Student: One glutamate on this target, a bacterial DUF736 domain-containing protein, sits among tyrosines and an arginine from a designed nanobody. How is the interface built around it?

The target is: MANIGTFTAQNNGFTGTVRTLTLNVKARFIPCDKSSEHAPDFRIQTLGGYDIGAAWQKISQAERPYLSVTLDDPSFPATLYARLIEEENGKHQLIWSRSKPSA

The starting nanobody is: EVQLVESGGGVVQPGGSLRLSCAASGFTISKFLLYWYRQAAGIERELIASILASGSTYYVDSVKGRFTISRDNSENTMYLQMNSLRAEDTGLYYCTARRYPSTYDFNYAISYWGQGTLVTVSS

Folding the sequences together gives this model.
Amino acid sequence: MANIGTFTAQNNGFTGTVRTLTLNVKARFIPCDKSSEHAPDFRIQTLGGYDIGAAWQKISQAERPYLSVTLDDPSFPATLYARLIEEENGKHQLIWSRSKPSA
Amino acid sequence: EVQLVESGGGVVQPGGSLRLSCAASGFTISKFLLYWYRQAAGIERELIASILASGSTYYVDSVKGRFTISRDNSENTMYLQMNSLRAEDTGLYYCTARRYPSTYDFNYAISYWGQGTLVTVSS
Repeated sequence: MANIGTFTAQNNGFTGTVRTLTLNVKARFIPCDKSSEHAPDFRIQTLGGYDIGAAWQKISQAERPYLSVTLDDPSFPATLYARLIEEENGKHQLIWSRSKPSA
Repeated sequence: EVQLVESGGGVVQPGGSLRLSCAASGFTISKFLLYWYRQAAGIERELIASILASGSTYYVDSVKGRFTISRDNSENTMYLQMNSLRAEDTGLYYCTARRYPSTYDFNYAISYWGQGTLVTVSS
């Protein structure tokens, strides 16, 4: 697992930066109107409005709230899976894993 | 001494409303994960809502749109506004506070619990 971003809660969503060896983009989590239970709770866009992913509200087996995050783009060899996790100071960290995290 | 005290429970008709309070002492809620649970007779306690230090809220589907969790850090108190109450909402309602575990540790949590406040929805 690796930390690939730091986000702050703003406007019923989140704003921050995704940084990996090949990415360094500012991004926003924007609330969505859900049309079904499987629809995302947020879409994720770069600041210029380009869609790069989605997020779903989840609660872990230890009853910790988080966002399950996917980031994808035609330039990626595979979908990036991450969790957006709130820390004690109110900051949110985007934690990447090689495989899709379980709940 | 750490203490959580729930209040505001009572008897209400279906369709009615109640507002629960959870007052904390011995610690400051501002940096805690806060939760409401309920327990009906003969059933395991269930998580129904959570509010994070950032103000972000999470609800289970059975209460979404009817219940609103909130916190007032200046009063060191959490609230649950319950609207459109149904018979199945009857139960003992508990508040909890959990310290944030490390970002990588989803299995660790230290929790403080209240004694509960009873909500009865009956005609």

Tutor: That is target E63. The structures and binding effects here all come from computation, with nothing measured. Numbering each chain sequentially, with no antibody scheme, binder Y35 and Y37 hydrogen-bond to E63, and binder R98 forms a salt bridge with it. The binder's CDR2 lies against target P65 and E86, while CDR3 reaches across target R64, I85 and I95.

Student: Binder T57, in CDR2, only grazes target Q57. What does T57L do?

Tutor: Predicted binding is essentially unchanged. The leucine's backbone hydrogen-bonds to Q57, but its side chain finds no partner. The starting sequence remains the working design.

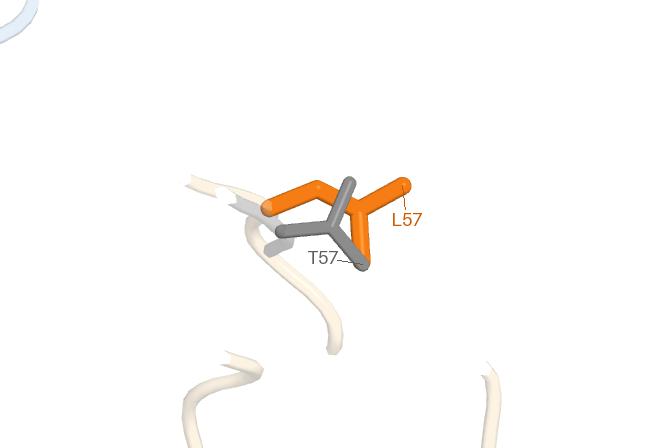
T57L is shown with the old side chain gray and the new one orange; target residues, blue in close-ups, are too distant to appear here. In every panel, a dashed line is a polar contact in that particular model; a bond that most other predictions lack is treated as absent in the text.

Student: In CDR3, binder Y104 rests on target M1 and I95. What about Y104A?

Tutor: The mutant is expected to bind about as well. Alanine makes no lasting target contact, and binder S102 loses its backbone hydrogen bond to target R64. The ring seems to contribute little, and the change is not kept.

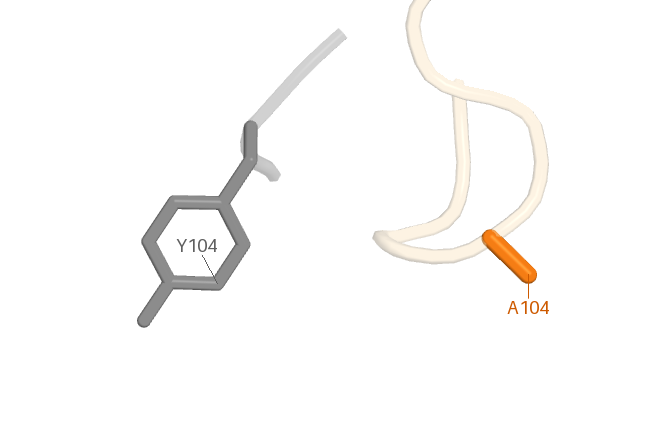
Y104A is shown with the old binder laid onto the new pose and no target residue near enough to draw.

Student: Binder A53, in CDR2, hydrogen-bonds to target E86 through its backbone. How does A53I fare?

Tutor: It is predicted to bind better. Isoleucine keeps that bond and settles against target E86, E88 and G90, probably covering surface that alanine cannot reach. Binder L33 also meets target P65, binder R99 gains a salt bridge to target E88, and binder Y100 leaves target E86 and E87. A53I joins the working design.

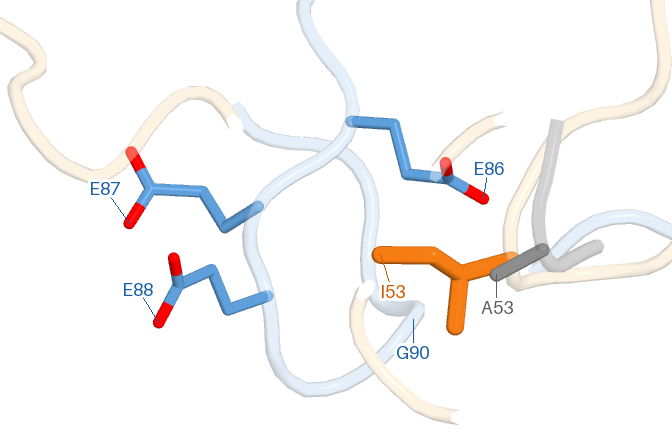
A53I is shown with target E86, E87, E88 and G90.

Student: Binder Y100, in CDR3, now hydrogen-bonds to the backbone of target A62, E63 and R64, and leans on A62 and R64. What happens with Y100A?

Tutor: Predicted binding is reduced. Alanine only brushes target R64 and E88, and binder L33, R98 and R99 each lose packing. Losing the tyrosine's hydrogen bonds and bulk likely outweighs the contacts gained elsewhere, so Y100 stays.

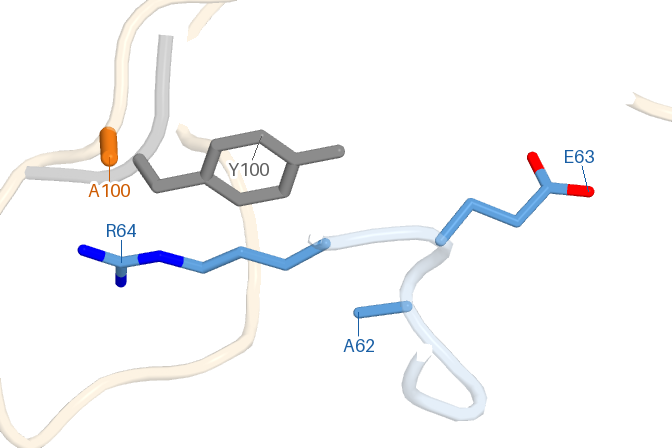
Y100A is shown with target A62, E63 and R64.

Student: Its neighbour R99 lies against target E88 and forms that salt bridge. And R99K?

Tutor: There is no real difference in predicted binding. Lysine hardly reaches E88, and binder R98 loses its packing against target E63. The bridge to E88 therefore looks dispensable, though the working design keeps arginine.

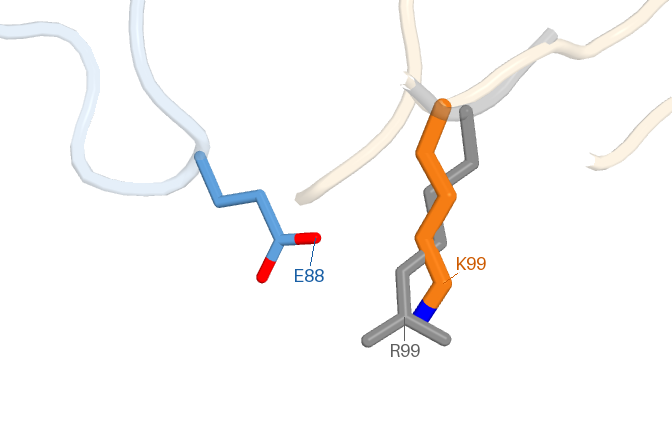
R99K is shown with target E88.

Student: Binder N107, in CDR3, hydrogen-bonds to target S60 and the backbone of target A62, and rests against A62. What does N107D give?

Tutor: A mutant predicted to bind much the same. The similarly shaped aspartate keeps the S60 bond and the A62 packing but drops the backbone bond. Its charge brings no evident benefit, so N107 remains.

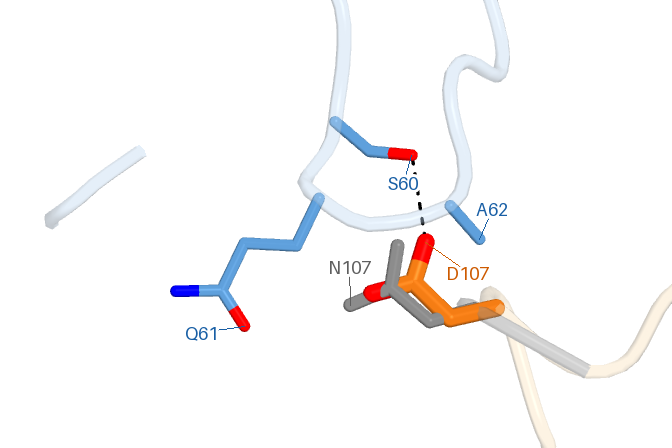
N107D is shown with target S60, Q61 and A62.

Student: Back at binder Y100, with its bonds to the target backbone from A62 to R64, what about Y100I?

Tutor: This is expected to be a weaker binder. Like alanine, isoleucine makes only glancing contact with target R64 and E88. Hydrophobic bulk alone appears insufficient, and the position probably needs tyrosine's reach and hydroxyl group. Y100 is retained.

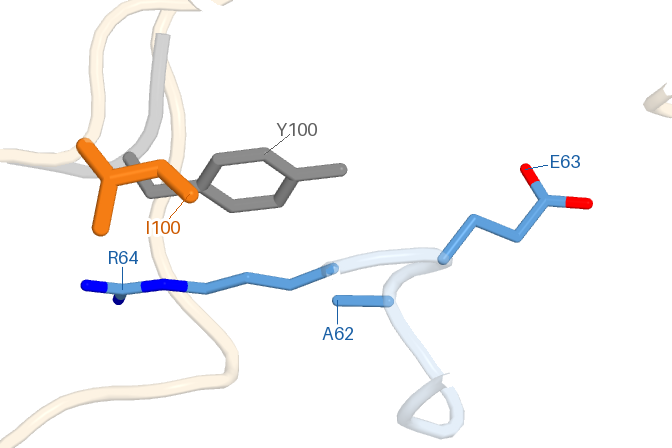
Y100I is shown with target A62, E63 and R64.

Student: Binder I53 covers target E86, E88 and G90. How does I53N compare?

Tutor: It is predicted to bind worse. Asparagine keeps the backbone bond to E86 and adds a hydrogen bond to the E88 backbone, but the packing disappears, as does that of binder L33 and R99. A polar group must shed water to make such a bond, which may be why it cannot replace the nonpolar fit. I53 stays.

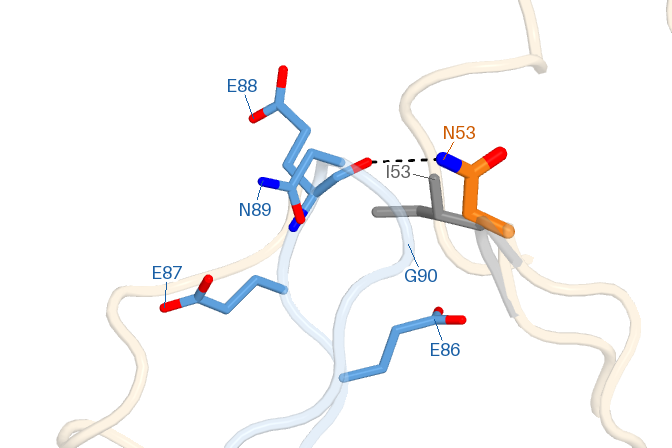
I53N is shown with target residues E86 through G90.

Student: In the working design, binder Y104 touches target M1. What does Y104M do?

Tutor: Predicted binding holds level. Methionine lies against target A2, N3 and I95 instead, and binder T103 trades its hydrogen bond from target E87 to Q93. With alanine also tolerated, position 104 seems permissive. The tyrosine is left in place.

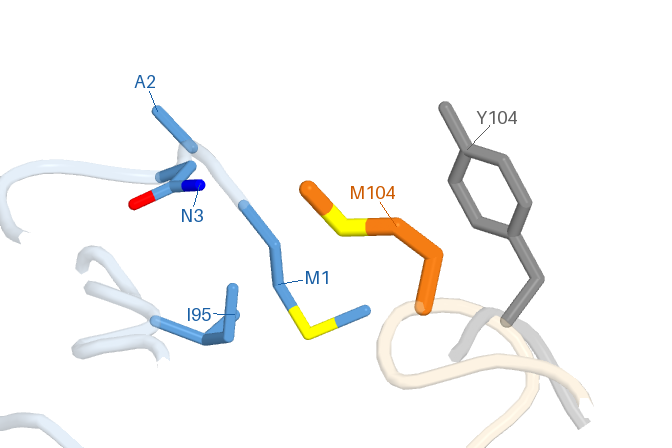
Y104M is shown with target M1, A2, N3 and I95.

Student: Binder R98, in CDR3, presses against target E63 and pairs with its charge. What comes of R98N?

Tutor: The mutant is expected to bind about equally well. Asparagine has no persistent target contact, while binder Y58 picks up target P65 and L67. Those contacts may compensate, or the salt bridge may be worth little in competition with water. R98 carries on.

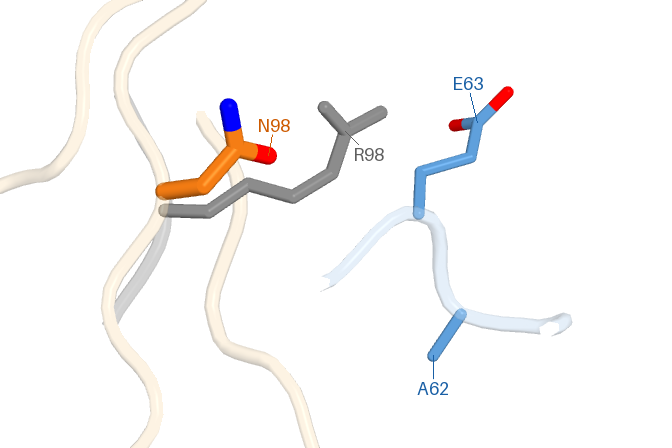
R98N is shown with target A62 and E63.

Student: Binder F106, also in CDR3, sits among target S60, R64, Y66, R83 and I85, with a backbone hydrogen bond to R64. What about F106L?

Tutor: Predicted binding is about the same. Leucine still contacts R64, Y66, R83 and I85, and its backbone bonds to S60 instead. An aromatic ring is apparently not required here, but the change is not adopted.

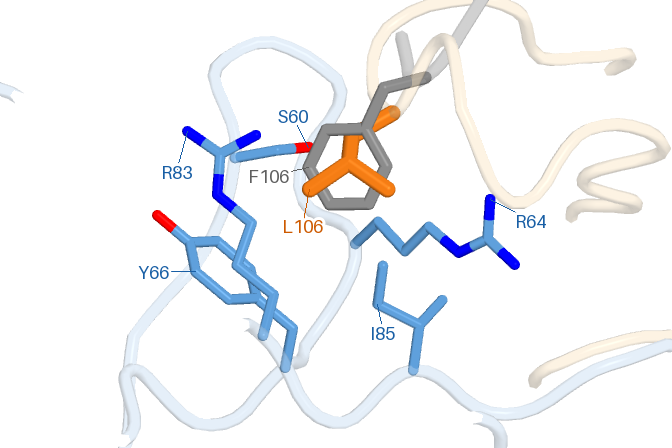
F106L is shown with target S60, R64, Y66, R83 and I85.

Student: Binder S102, in the same loop, makes a backbone hydrogen bond to target R64. How does S102W turn out?

Tutor: It is predicted to bind far worse. The mutant cannot be placed reliably on the target, so there are no new contacts to interpret. Plausibly tryptophan has no room where the loop runs close to the target. Serine stays.

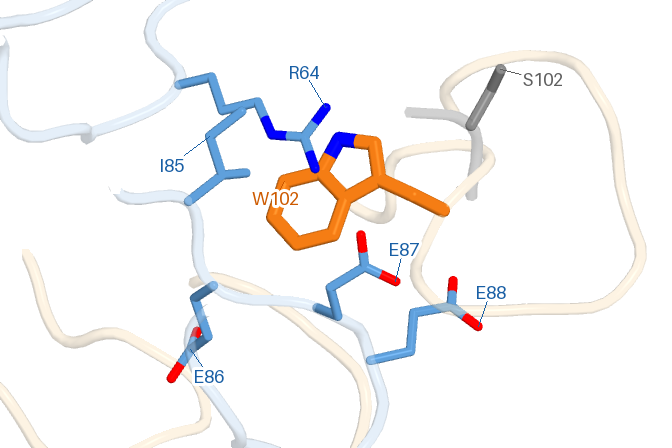
S102W is laid onto the earlier design's pose, with target R64, I85, E86, E87 and E88.

Student: In CDR1, binder L33 rests on target P65. What does L33R do?

Tutor: Predicted binding is reduced. Arginine forms a salt bridge with target E86 and hydrogen-bonds to its backbone, but gives up P65 and comes close to the positive target R64. Lost packing and repulsion likely outweigh the new bonds, and the change is dropped.

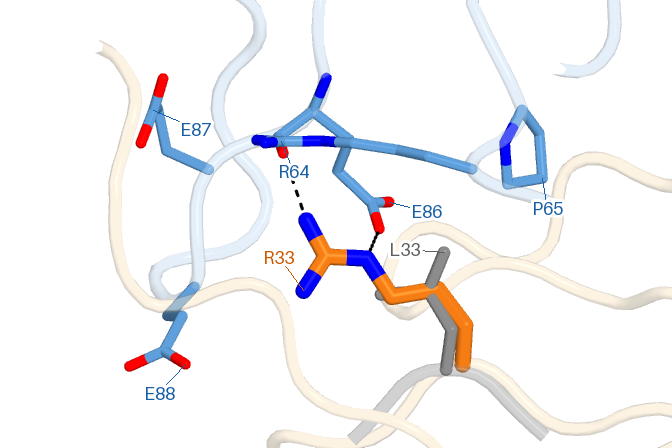
L33R is shown with target R64, P65, E86, E87 and E88.

Student: And L33I, at that same contact with target P65?

Tutor: That mutant is expected to be a stronger binder. Isoleucine also rests on P65, so the contacts do not explain the gain. Its branching nearer the backbone might suit the local shape. The working design now carries L33I/A53I.

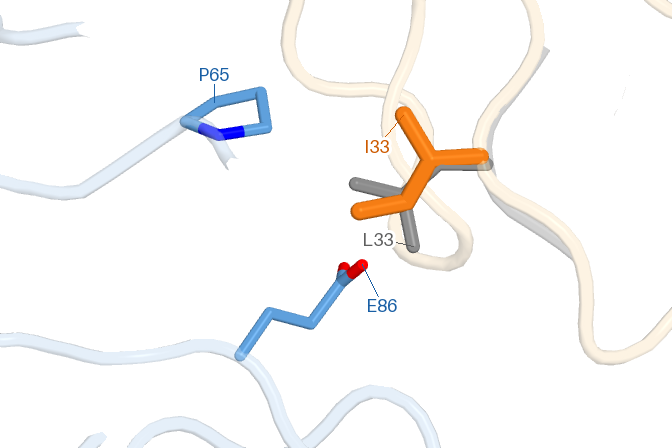
L33I is shown with target P65 and E86.

Student: Binder N107 still hydrogen-bonds to target S60 and the A62 backbone. What does N107D do in this background?

Tutor: Again, predicted binding is effectively unchanged. This time aspartate keeps only the packing against A62, which suggests that neither hydrogen bond matters much. N107 remains.

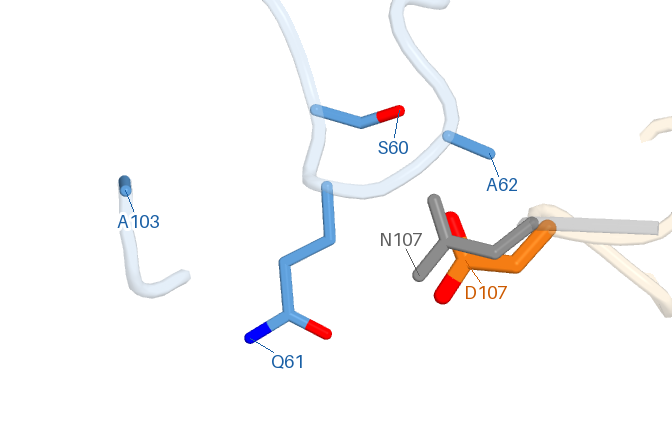
N107D is shown with target S60, Q61, A62 and A103.

Student: With binder I33 sitting on target P65, what about I33W?

Tutor: It is predicted to bind worse. Tryptophan touches target P65, E86, E87 and E88 and hydrogen-bonds to E86, yet binder I53 loses its packing against E86, and binder R99 against E88. The large ring probably crowds its neighbours, so isoleucine is kept.

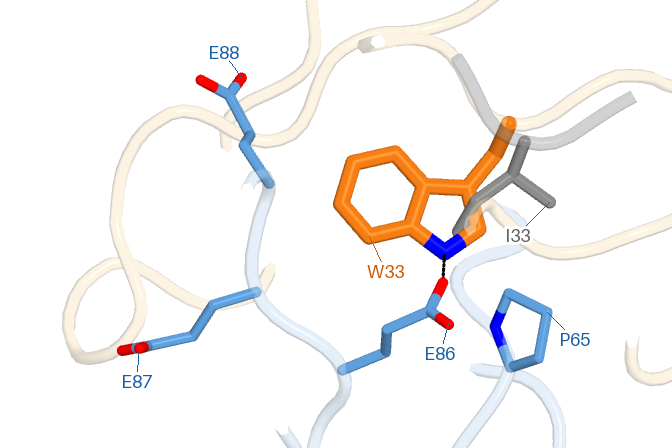
I33W is shown with target P65, E86, E87 and E88.

Student: Binder Y35, in CDR1, lies against target E63 and hydrogen-bonds to its backbone. How does Y35K fare?

Tutor: Predicted binding is greatly reduced. Lysine keeps the backbone bond, but loses the packing and forms no salt bridge with the glutamate. Binder R98, R99 and T103 lose contacts too. The rigid ring may support this part of the interface in a way a flexible charged chain cannot. Y35 stays.

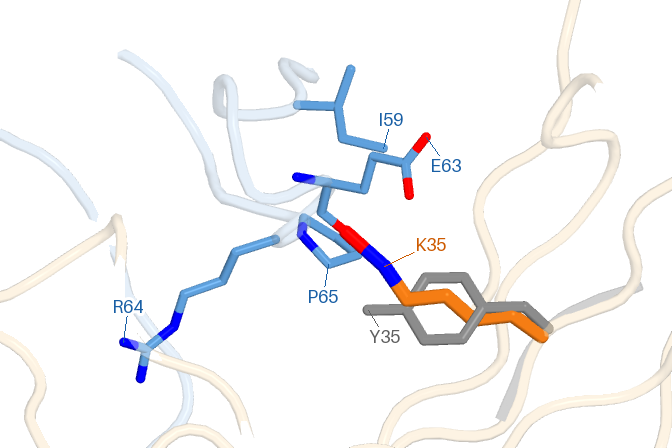
Y35K is shown with target I59, E63, R64 and P65.

Student: Binder F106 still sits among target S60, R64, Y66, R83 and I85. What happens with F106D?

Tutor: Predicted binding is improved. Aspartate gives up the ring's packing for a hydrogen bond to S60 and a salt bridge with R83. Binder T103 gains packing against target I85 and E87, though binder Y100, T103 and N107 lose some hydrogen bonding. This arginine-bearing patch seems to accept nonpolar side chains but prefer a negative one. F106D enters the working design.

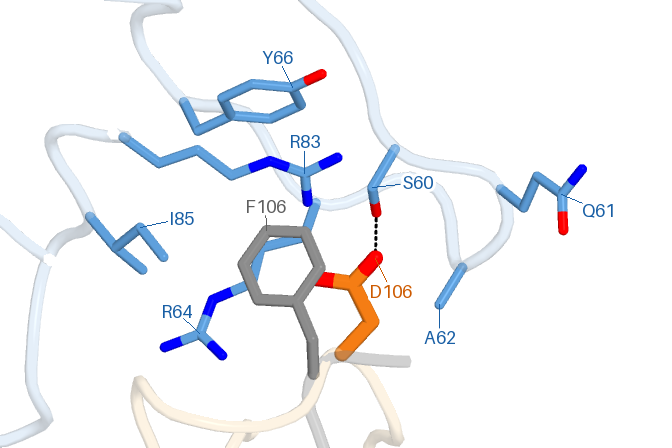
F106D is shown with target S60, R64, Y66, R83, I85 and their neighbours.

Student: Which design comes out best overall?

Tutor: L33I/A53I/F106D, which is predicted to bind far better than the start and has a confidently modelled interface.

Its sequence is: EVQLVESGGGVVQPGGSLRLSCAASGFTISKFILYWYRQAAGIERELIASILISGSTYYVDSVKGRFTISRDNSENTMYLQMNSLRAEDTGLYYCTARRYPSTYDDNYAISYWGQGTLVTVSS

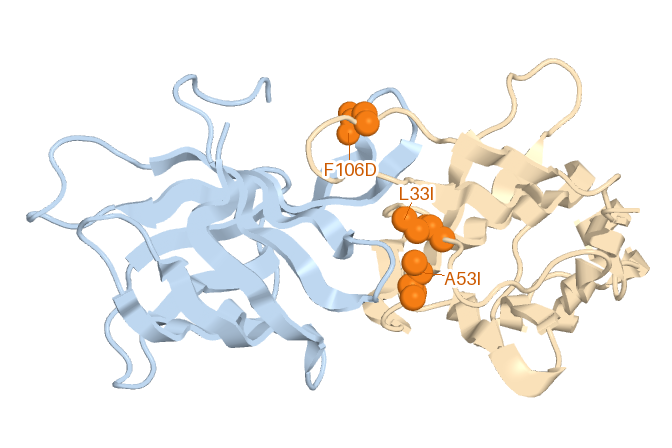
The whole final complex is shown with the target pale blue, the binder pale orange and the side chains that differ from the start as orange spheres.

Student: So what does this target want from a binder?

Tutor: Around target E63, the predictions favor tyrosines at binder positions 35 and 100, which combine packing with hydrogen bonds to the target backbone. They favor isoleucine at binder 33 against target P65, isoleucine at binder 53 across target E86, E88 and G90, and aspartate at binder 106 facing target S60 and R83. Binder 102 probably needs to stay small, though only tryptophan tests that. Binder Y37 and S54 hydrogen-bond to target E63 and E86 respectively, but no mutant probes their worth. Binder positions 57, 98, 99, 104 and 107 tolerate the changes tried.

On the binder, the predictions argue against tryptophan at 33 or 102, positive charge at 33 or 35, asparagine at 53 and a smaller aliphatic residue at 100. Although the site is rich in glutamates, they favor well-fitted packing against those residues over added positive charge.